The target is dTDP-4-dehydrorhamnose 3,5-epimerase, an enzyme of the bacterial pathway that makes dTDP-L-rhamnose. The site combines strand residues, neighbouring loops and short helical stretches, and the binder is a nanobody.

Target sequence: MNIIKTEIPDVLIFEPKVFGDDRGFFMESFNQRIFNEAVGKEVNFIQDNHSKSSKNVLRGLHYQLQPYAQGKLVRCVVGEVFDVAVDIRKDSPNYGKWVGVHLSAENKKQLWIPEGFAHGFYVLSDTAEFVYKTTNYYSPEHERSILWSDSELNIEWPVSPDCSPSLSSKDLAGKAFKDSDY

Starting nanobody: QVQLVESGGGSVQAGGSLRLSCAASGTTGRITAMGWFRQAPGKEREGVAALETDRGDTYYADSVKGRFTVSLDNAKNTVYLQMNSLKPEDTALYYCAADIERPGMSPEDFDQQYWGQGTQVTVSA

Co-folded model of the target and the binder:
């Protein structure tokens, strides 16, 4: 397992070691001891999610309010996405900064997104299957959306100039970053 | 079955007004947001206006800000789009969409989205 620090030190990229031959490949996609050592604390994942999205779909930016805040370990198992984490912790030296990472079936990268971050992704391939572990249960009453195109965040989504991303009505009506209530 | 039925489309001269409505029926879950999208000939579908149901947060495309107003009647599961000061550039097929929380599921980021058939708006110069 290779661990890469991003420009926001709490956000980590995990690269599994892949073993393969003509028959296929093997990787240890999650190891609790290695993960806890890399993060520097005990992290307990209690829910796993799996989604499929078509090309040009954009989901996010999502977070849950305390006490239902979620840390997420995310990966793409089919296709490719541009995955984004935004630091929304008001006391953080990185407040309002973001990290974007290409996650794909080919590169097998995983992104650790701690509690206190908003998360979103944009589908680059014809389809993408996105799998992730969370540190807390989904709570609809605590879920919030920040606008994907917020001008203060200025996220550099790899959207073609000729295209508008496909968003849900909820995500289209996301709140301005400055008005978020984390 | 969830159905979204749009009404209120038609032809109008530039500077005129139209009011679109969209009623959602057959819902098996909670509507979390409703919105309006449009597609002009030869263009991609774009978001026009949307409203989140709990807090009332709204979205408007830059091209319609100050001219269009989205509103929601939660009791009737009906979203409205008041379109004032219409321009020929507003000519498009207008679609209603609803995001519905799936019953018995807790999928972050994945409310099921339902679409209407669309209603044509034509603005003549």
């Amino acid at each position: 397992m290779n661990i890469i620090k991003t420009e926001i030190p709490d956000v980590l990229i995990f690269e599994p070691k892949v073993f393969g031959d003509d028959r296929g490949f093997f990787m240890e996609s999650f190891n609790q001891r290695i993960f806890n050592e890399a993060v520097g604390k005990e992290v307990n994942f209690i829910q796993d999610n799996h989604s499929k999205s078509s090309k040009n779909v954009l989901r996010g930016l999502h977070y849950q309010l305390q006490p239902y805040a979620q840390g997420k370990l995310v990966r793409c198992v089919v296709g490719e996405v541009f995955d984004v984490a935004v630091d929304i912790r008001k006391d953080s030296p990185n407040y309002g900064k973001w990290v974007g990472v290409h996650l794909s079936a080919e590169n097998k990268k995983q992104l650790w997104i701690p509690e206190g971050f908003a998360h979103g992704f944009y589908v680059l391939s014809d389809t993408a299957e996105f799998v992730y572990k969370t540190t807390n249960y989904y709570s609809p009453e605590h879920e919030r959306s920040i606008l994907w195109s917020d001008s203060e965040l200025n996220i550099e989504w790899p959207v073609s100039p000729d295209c508008s991303p496909s968003l849900s009505s909820k995500d289209l009506a996301g709140k301005a970053f400055k008005d978020s209530d984390y | 079955q969830v159905q979204l039925v749009e009404s209120g489309g038609g032809s109008v001269q530039a500077g005129g007004s139209l009011r679109l409505s969209c009623a959602a029926s057959g819902t098996t879950g909670r509507i979390t947001a409703m919105g309006w999208f449009r597609q002009a000939p030869g263009k991609e579908r774009e978001g026009v206006a949307a409203l989140e149901t709990d807090r009332g947060d709204t979205y408007y495309a830059d091209s319609v800000k100050g001219r269009f107003t989205v509103s929601l009647d939660n009791a009737k599961n009906t979203v409205y789009l008041q379109m004032n000061s219409l321009k020929p550039e507003d000519t498009a097929l207008y679609y209603c969409a609803a995001d519905i929380e799936r019953p018995g599921m807790s999928p972050e980021d994945f409310d099921q989205q339902y679409w209407g058939q669309g209603t044509q708006v034509t603005v003549s110069a």

Numbering runs sequentially along each chain and follows no antibody scheme. Nothing here is measured in a lab: the structures are computed, and each effect is judged from the predicted interface.

At the start, the binder's CDR3 reaches target R59, H62, K72 and Y138, while CDR1, CDR2 and D99 of CDR3 gather around the target's S169–A173 stretch. Every mutation is in the binder, and each candidate is built on and compared with the working design, meaning the best one so far.

## Candidate 1: P107S

P107 in CDR3 only grazes target Y138. Computed against the starting design, P107S is positive for binding and becomes the working design.

S107 hydrogen bonds to target Y132, and the backbone of binder S106 now bonds to target Q47. Binder D109 also loses its close approach to the like-charged target E143. Serine probably helps by supplying a small polar group and freeing the backbone from proline's ring.

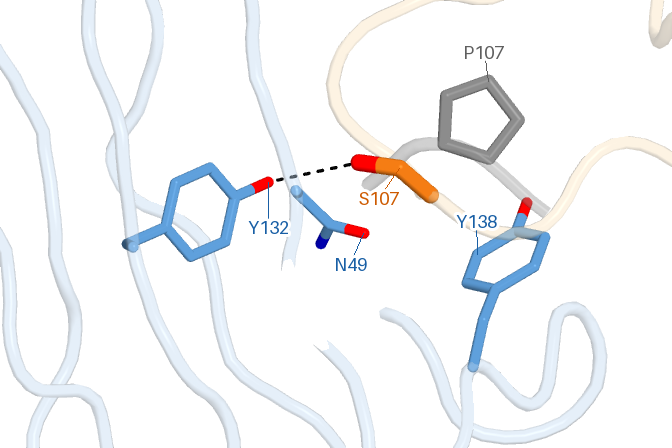
P107S beside target N49, Y132 and Y138, with the old side chain gray, the new one orange and target residues blue. Throughout, dashed lines are the polar contacts of just the one model drawn; the text goes by what most predictions agree on, which may be fewer bonds.

## Candidate 2: A33M, R55S, Y59E

A33 in CDR1 rests against target S169 and K170. In CDR2, R55 lies against target R144 despite their like charges, and Y59 covers target L172 and A173. This mutant should bind far less avidly than the working design.

The model cannot place it reliably, so there are no new contacts to read. Crowding at 33 or a charge against the nonpolar L172 patch could be responsible, but the mutations aren't separated.

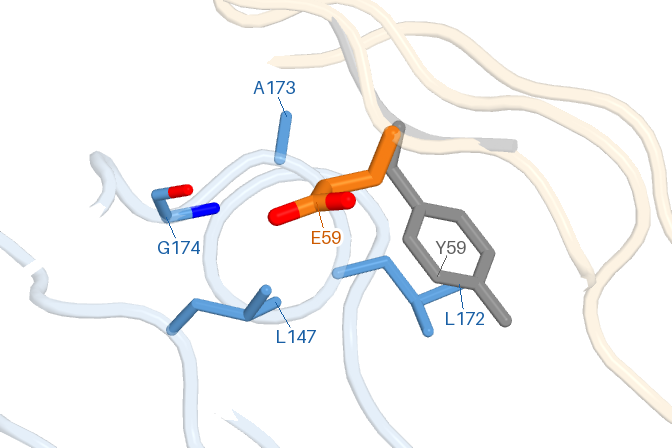
Y59E with target L147, L172, A173 and G174, the variant laid onto the earlier design's pose.

## Candidate 3: D57N, E101R

D57 in CDR2 forms a salt bridge with target K175, and E101 in CDR3 sits near another acid, target E143. Following these mutations, the complex shows greatly improved predicted binding, and both carry forward.

N57 gives up the bridge and only brushes target A173 and K175. R101 forms a salt bridge with target E143 and both hydrogen bonds to and lies against Y138, though it is also near the positive K170. Turning repulsion into attraction is an appealing explanation, but neither mutation is tested alone.

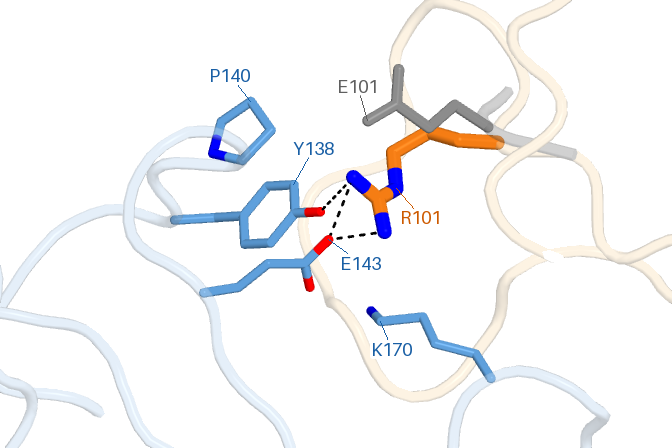
E101R with target Y138, P140, E143 and K170.

## Candidate 4: G35H, S107V

G35 in CDR1 makes light contact with target S169, and binder S107 holds the hydrogen bond to target Y132. With these mutations, predicted affinity falls sharply.

No trustworthy pose emerges. Histidine adds a ring where there was no side chain, and valine removes the bonding hydroxyl, so either could be the cause.

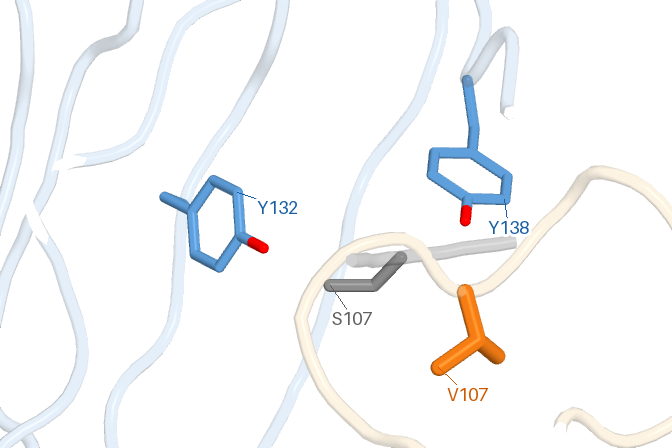
S107V with target Y132 and Y138.

## Candidate 5: G35K

This time only G35, the glycine skimming target S169, changes. Bottom line on G35K: much poorer predicted binding.

Again the model finds no convincing placement. Lysine alone is enough to do this, which suggests that position 35 has little room for a large side chain and would fit the histidine result too.

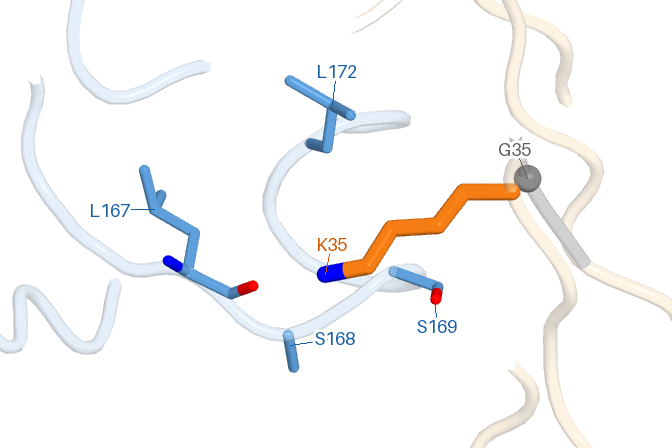
G35K with target L167, S168, S169 and L172.

## Candidate 6: S106I

S106 in CDR3 bonds to target Q47 through its backbone and nestles against target Y138. Computed against the working design, S106I is negative for binding.

I106 keeps the backbone bond but loses the Y138 contact. A branched side chain may sit awkwardly in this part of the loop, so the added hydrophobic surface buys nothing.

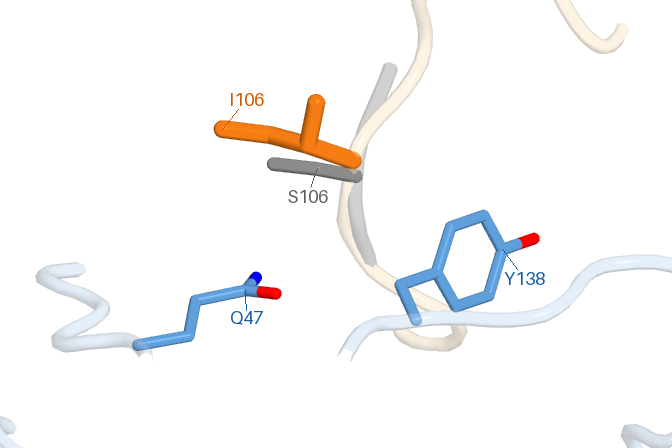
S106I with target Q47 and Y138.

## Candidate 7: D109R

D109 in CDR3 hydrogen bonds to target H62 and, through its backbone, to target R59. The D109R mutant should bind much more weakly than the working design.

R109 finds no lasting partner, and other contacts go too, including binder S107's bond to target Y132. A long cation is probably a poor match for a pocket containing target R59 and K72, and seems to unseat the surrounding loop.

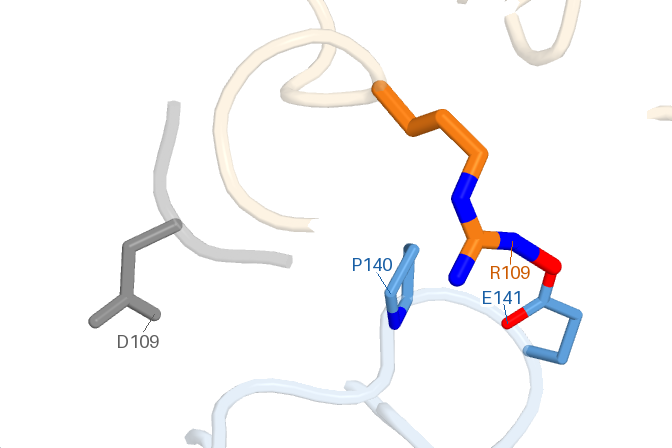
D109R with target P140 and E141, the old binder laid onto the new pose.

## Candidate 8: T58I, R101M, S106A

T58 in CDR2 is at the edge of target A173. Binder R101 engages target Y138 and E143, and S106 contacts target Q47 and Y138. After these mutations, predicted binding is essentially unchanged, and the working design stays.

I58 has no stable contact, and A106 keeps only the backbone bond. M101 lies against target Y138 and P140. Nonpolar packing, along with relief from the nearby target K170 charge, may make up for the lost salt bridge, so arginine may not be the only option here.

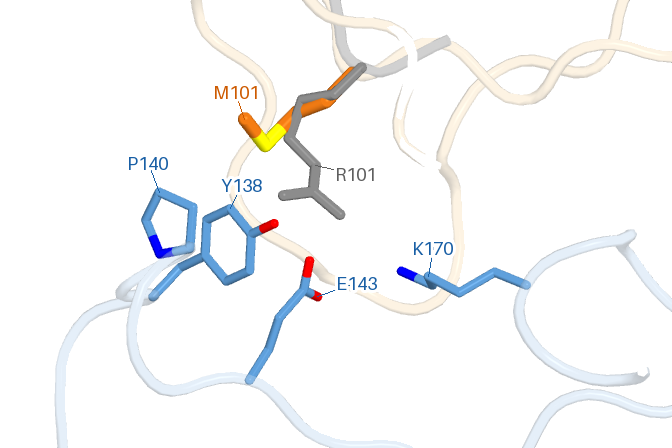
R101M with target Y138, P140, E143 and K170.

## Candidate 9: E108P

E108 in CDR3 forms a salt bridge with target K72 and touches target H62 and the like-charged E143. With E108P, modelled affinity falls.

P108 settles against target Y138 and E143, but the K72 bridge is gone and binder R101 no longer lies against Y138. In this background, those losses apparently outweigh the removal of an acid beside E143.

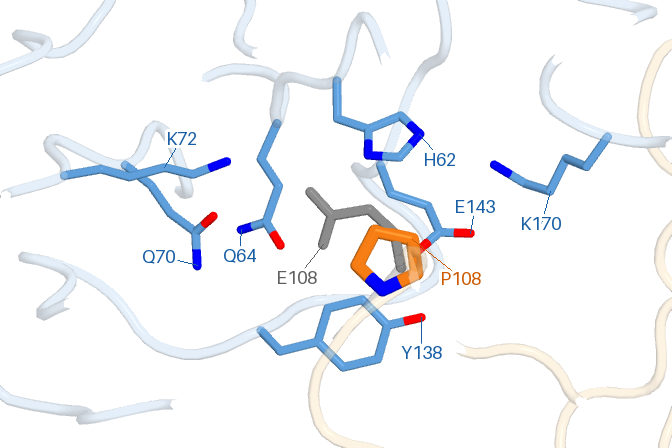
E108P with target H62, Q64, Q70, K72, Y138, E143 and K170.

## Candidate 10: S107L

Binder S107 supplies the hydrogen bond to target Y132. The verdict on S107L: far poorer predicted binding.

L107 merely grazes target Y138. Binder S106 loses its bond to target Q47, and D109 is again close to target E143, much as in the starting design. With proline, valine and leucine all found in lower-ranked designs, the likely preference is for a small polar side chain.

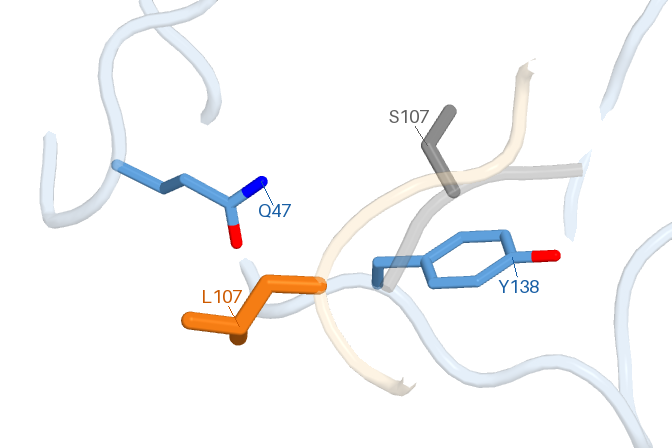
S107L with target Q47 and Y138, the old binder laid onto the new pose.

## Candidate 11: F110S

F110 in CDR3 leans on target S51 and R59. Computed against the working design, F110S is flat for binding and is not kept.

S110 makes no persistent contact, and the hydrogen bond to target H62 passes from binder D109 to E108. The aromatic ring seems to contribute less than its size suggests, or the rearrangement compensates.

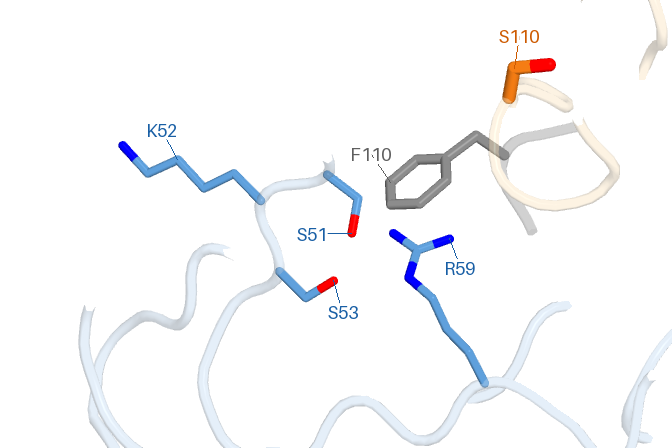
F110S with target S51, K52, S53 and R59.

## Candidate 12: T28G, E52D

T28 in CDR1 has no regular contact with the target, and E52 in CDR2 only brushes target K170 and A173. This mutant should bind more avidly, and it becomes the working design.

G28 remains out of contact. D52 forms a salt bridge with target K170, and binder R55 gains a bond to the backbone of target E143. The shorter acid may position its charge better, although an indirect effect of the glycine can't be excluded.

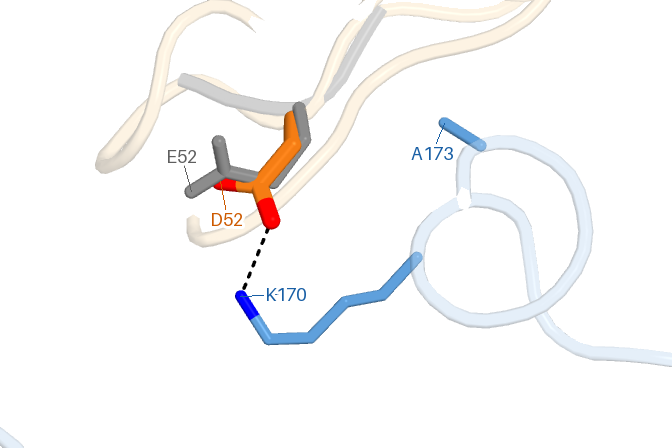
E52D with target K170 and A173.

## Candidate 13: A33G, I100V, E108P

Binder A33 sits against target S169 and K170, while I100 in CDR3 has no consistent partner. Binder E108 touches target H62 and E143, but in the current working design it no longer bridges to K72. Following these mutations, the complex shows about the same predicted binding, so none is kept.

G33 makes lighter contact, V100 stays unengaged, and P108 rests on target H62 and Y138. Proline may cost less now that there is no salt bridge to lose, though the other mutations could be masking its effect.

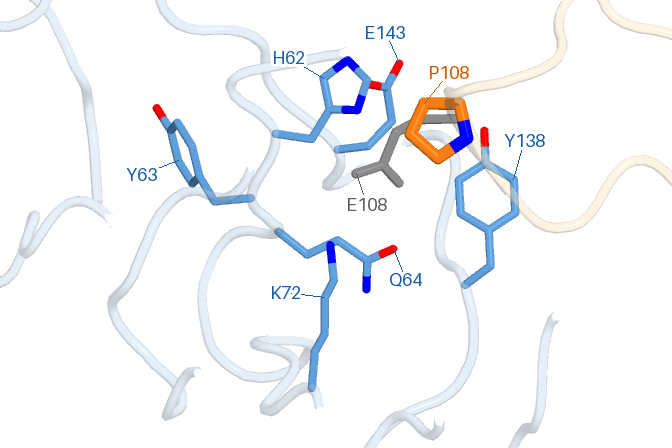
E108P with target H62, Y63, Q64, K72, Y138 and E143.

## Candidate 14: N57Q, D99L, E108N

Binder N57 lightly touches target A173 and K175, and E108 lies by target H62 and E143. D99 in CDR3 contacts target S168 and S169 and hydrogen bonds to the backbone of S169 and K170. With this set, predicted affinity drops steeply.

Q57 bonds to the backbone of target A173, and N108 meets target Y138. L99 touches target S168 and K170 but cannot make the aspartate's hydrogen bonds, and binder S107 loses target Y132. An acid is well suited to capping backbone NH groups at the start of a helix, so D99L is a reasonable suspect, though not an isolated one.

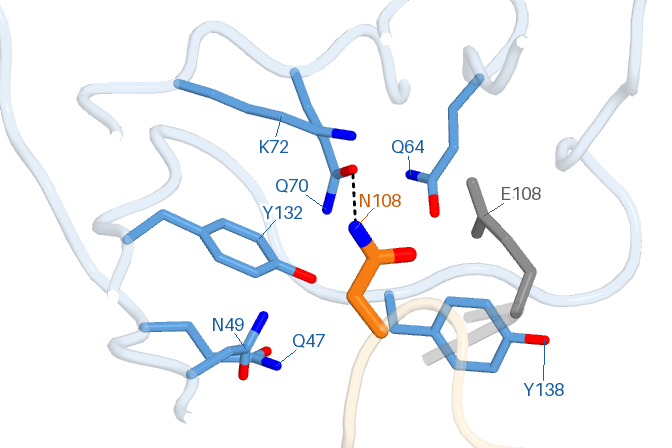
E108N with target Q47, N49, Q64, Q70, K72, Y132 and Y138, the old binder laid onto the new pose.

## Candidate 15: L51T, R101P, Q113N

L51 in CDR2 grazes target A173, and Q113 in CDR3 grazes target L167–S169. Binder R101 bonds to target Y138 and pairs with E143. Bottom line on the trio: much poorer predicted binding.

T51 changes little, and N113 settles on target S168. P101 hardly reaches target Y138 and P140, and binder R55 loses its contacts with target E143 and R144. Proline offers neither arginine's polar bonds nor methionine's packing and may distort the loop, but the other mutations could share the blame.

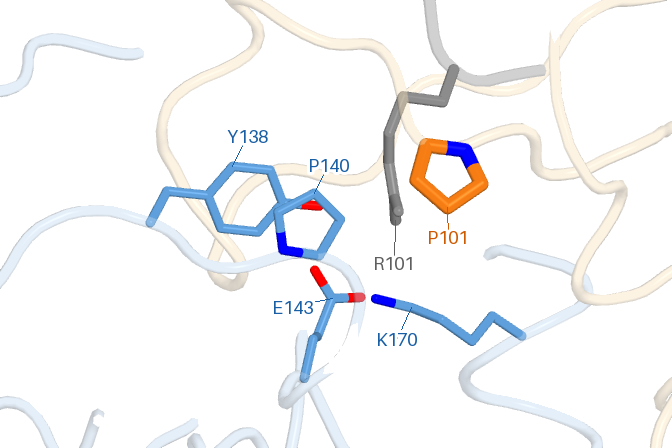
R101P with target Y138, P140, E143 and K170.

## Candidate 16: T32W, S106K

T32 in CDR1 just reaches target K170, and binder S106 contacts target Q47 and Y138. Computed against the working design, the pair is neutral for binding and is left behind.

W32 spreads over target P140, E143 and K170, while K106 keeps both of serine's contacts. Binder D109 gains a salt bridge with target K72 but loses its bond to R59. More contact surface does not necessarily improve the prediction.

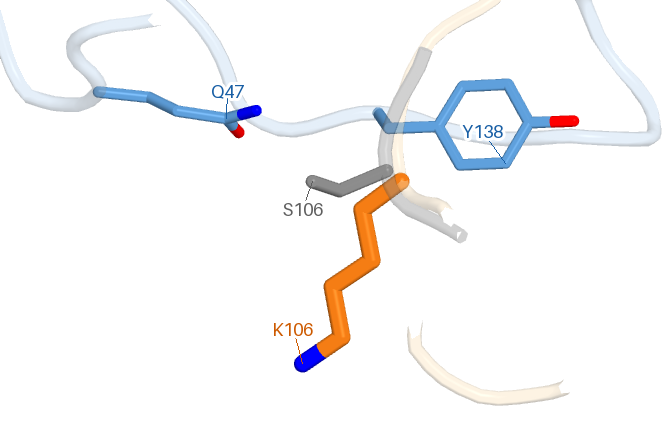
S106K with target Q47 and Y138.

## Candidate 17: A33G, E108P, Q112I

Binder A33 rests on target S169 and K170, E108 sits by target H62 and E143, and Q112 in CDR3 has no sustained contact. This mutant should bind more avidly than the working design, and it takes over.

G33 makes only light contact, while neighbouring G35 gains a backbone bond to target S169. P108 lies against target Y138 and E143 and bonds to H62 through its backbone. Binder R101 regains its packing on target Y138, and D109 bonds to target Y132.

Candidate 13 shares A33G and E108P yet shows no gain, so the difference lies in adding Q112I, keeping I100, or both. Neither position holds a target contact, so the contacts don't explain it.

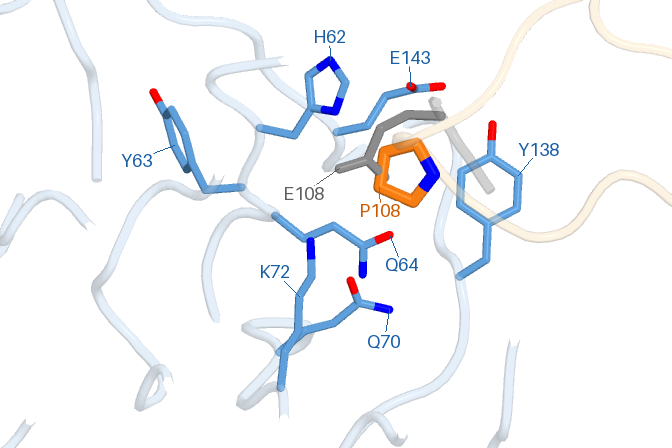
E108P with target H62, Y63, Q64, Q70, K72, Y138 and E143.

## What the target wants

The best design overall is candidate 17, carrying T28G, A33G, E52D, D57N, E101R, P107S, E108P and Q112I. Its modelled interface is confident, and it is predicted to bind far better than the start.

Final nanobody: QVQLVESGGGSVQAGGSLRLSCAASGTGGRITGMGWFRQAPGKEREGVAALDTDRGNTYYADSVKGRFTVSLDNAKNTVYLQMNSLKPEDTALYYCAADIRRPGMSSPDFDIQYWGQGTQVTVSA

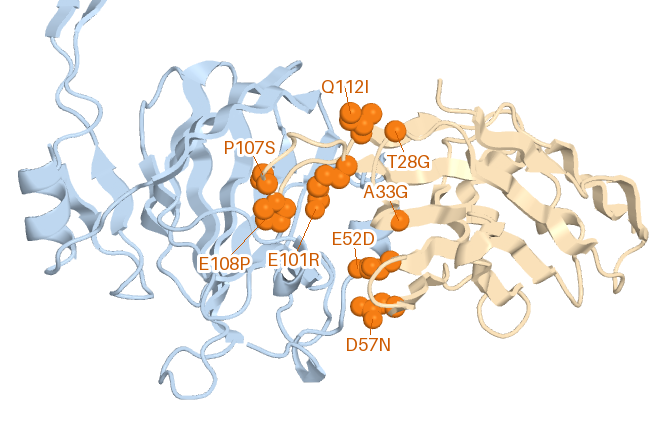
The final complex, with the target pale blue, the binder pale orange and side chains that differ from the start as orange spheres.

In CDR3, the predictions favor a small polar residue at 107 to bond with target Y132, and an acid at 109 for target H62, Y132 and K72. Position 106 works largely through its backbone bond to target Q47, with serine retained and alanine or lysine tolerated in combinations. Proline at 108 depends on context, losing on its own but appearing in the best design. F110 seems replaceable.

Around target Y138 and E143, they favor a long side chain at binder 101, with arginine retained and methionine a possible alternative. Binder R30 also engages both residues in the final model.

At the target's S169–A173 helix, they favor keeping binder G35 for a close approach and D99 for backbone hydrogen bonds. Binder F37 and Y59 provide aromatic cover for target L172, although neither is tested alone. D52 arrives with a gain, but its bridge to target K170 is absent from the final model.

The predictions most clearly argue against a large side chain at 35, isoleucine at 106, a bulky nonpolar residue at 107 and arginine at 109. On the weaker evidence of combined mutations, they also disfavor methionine at 33, glutamate at 59, leucine at 99, and glutamate or proline at 101.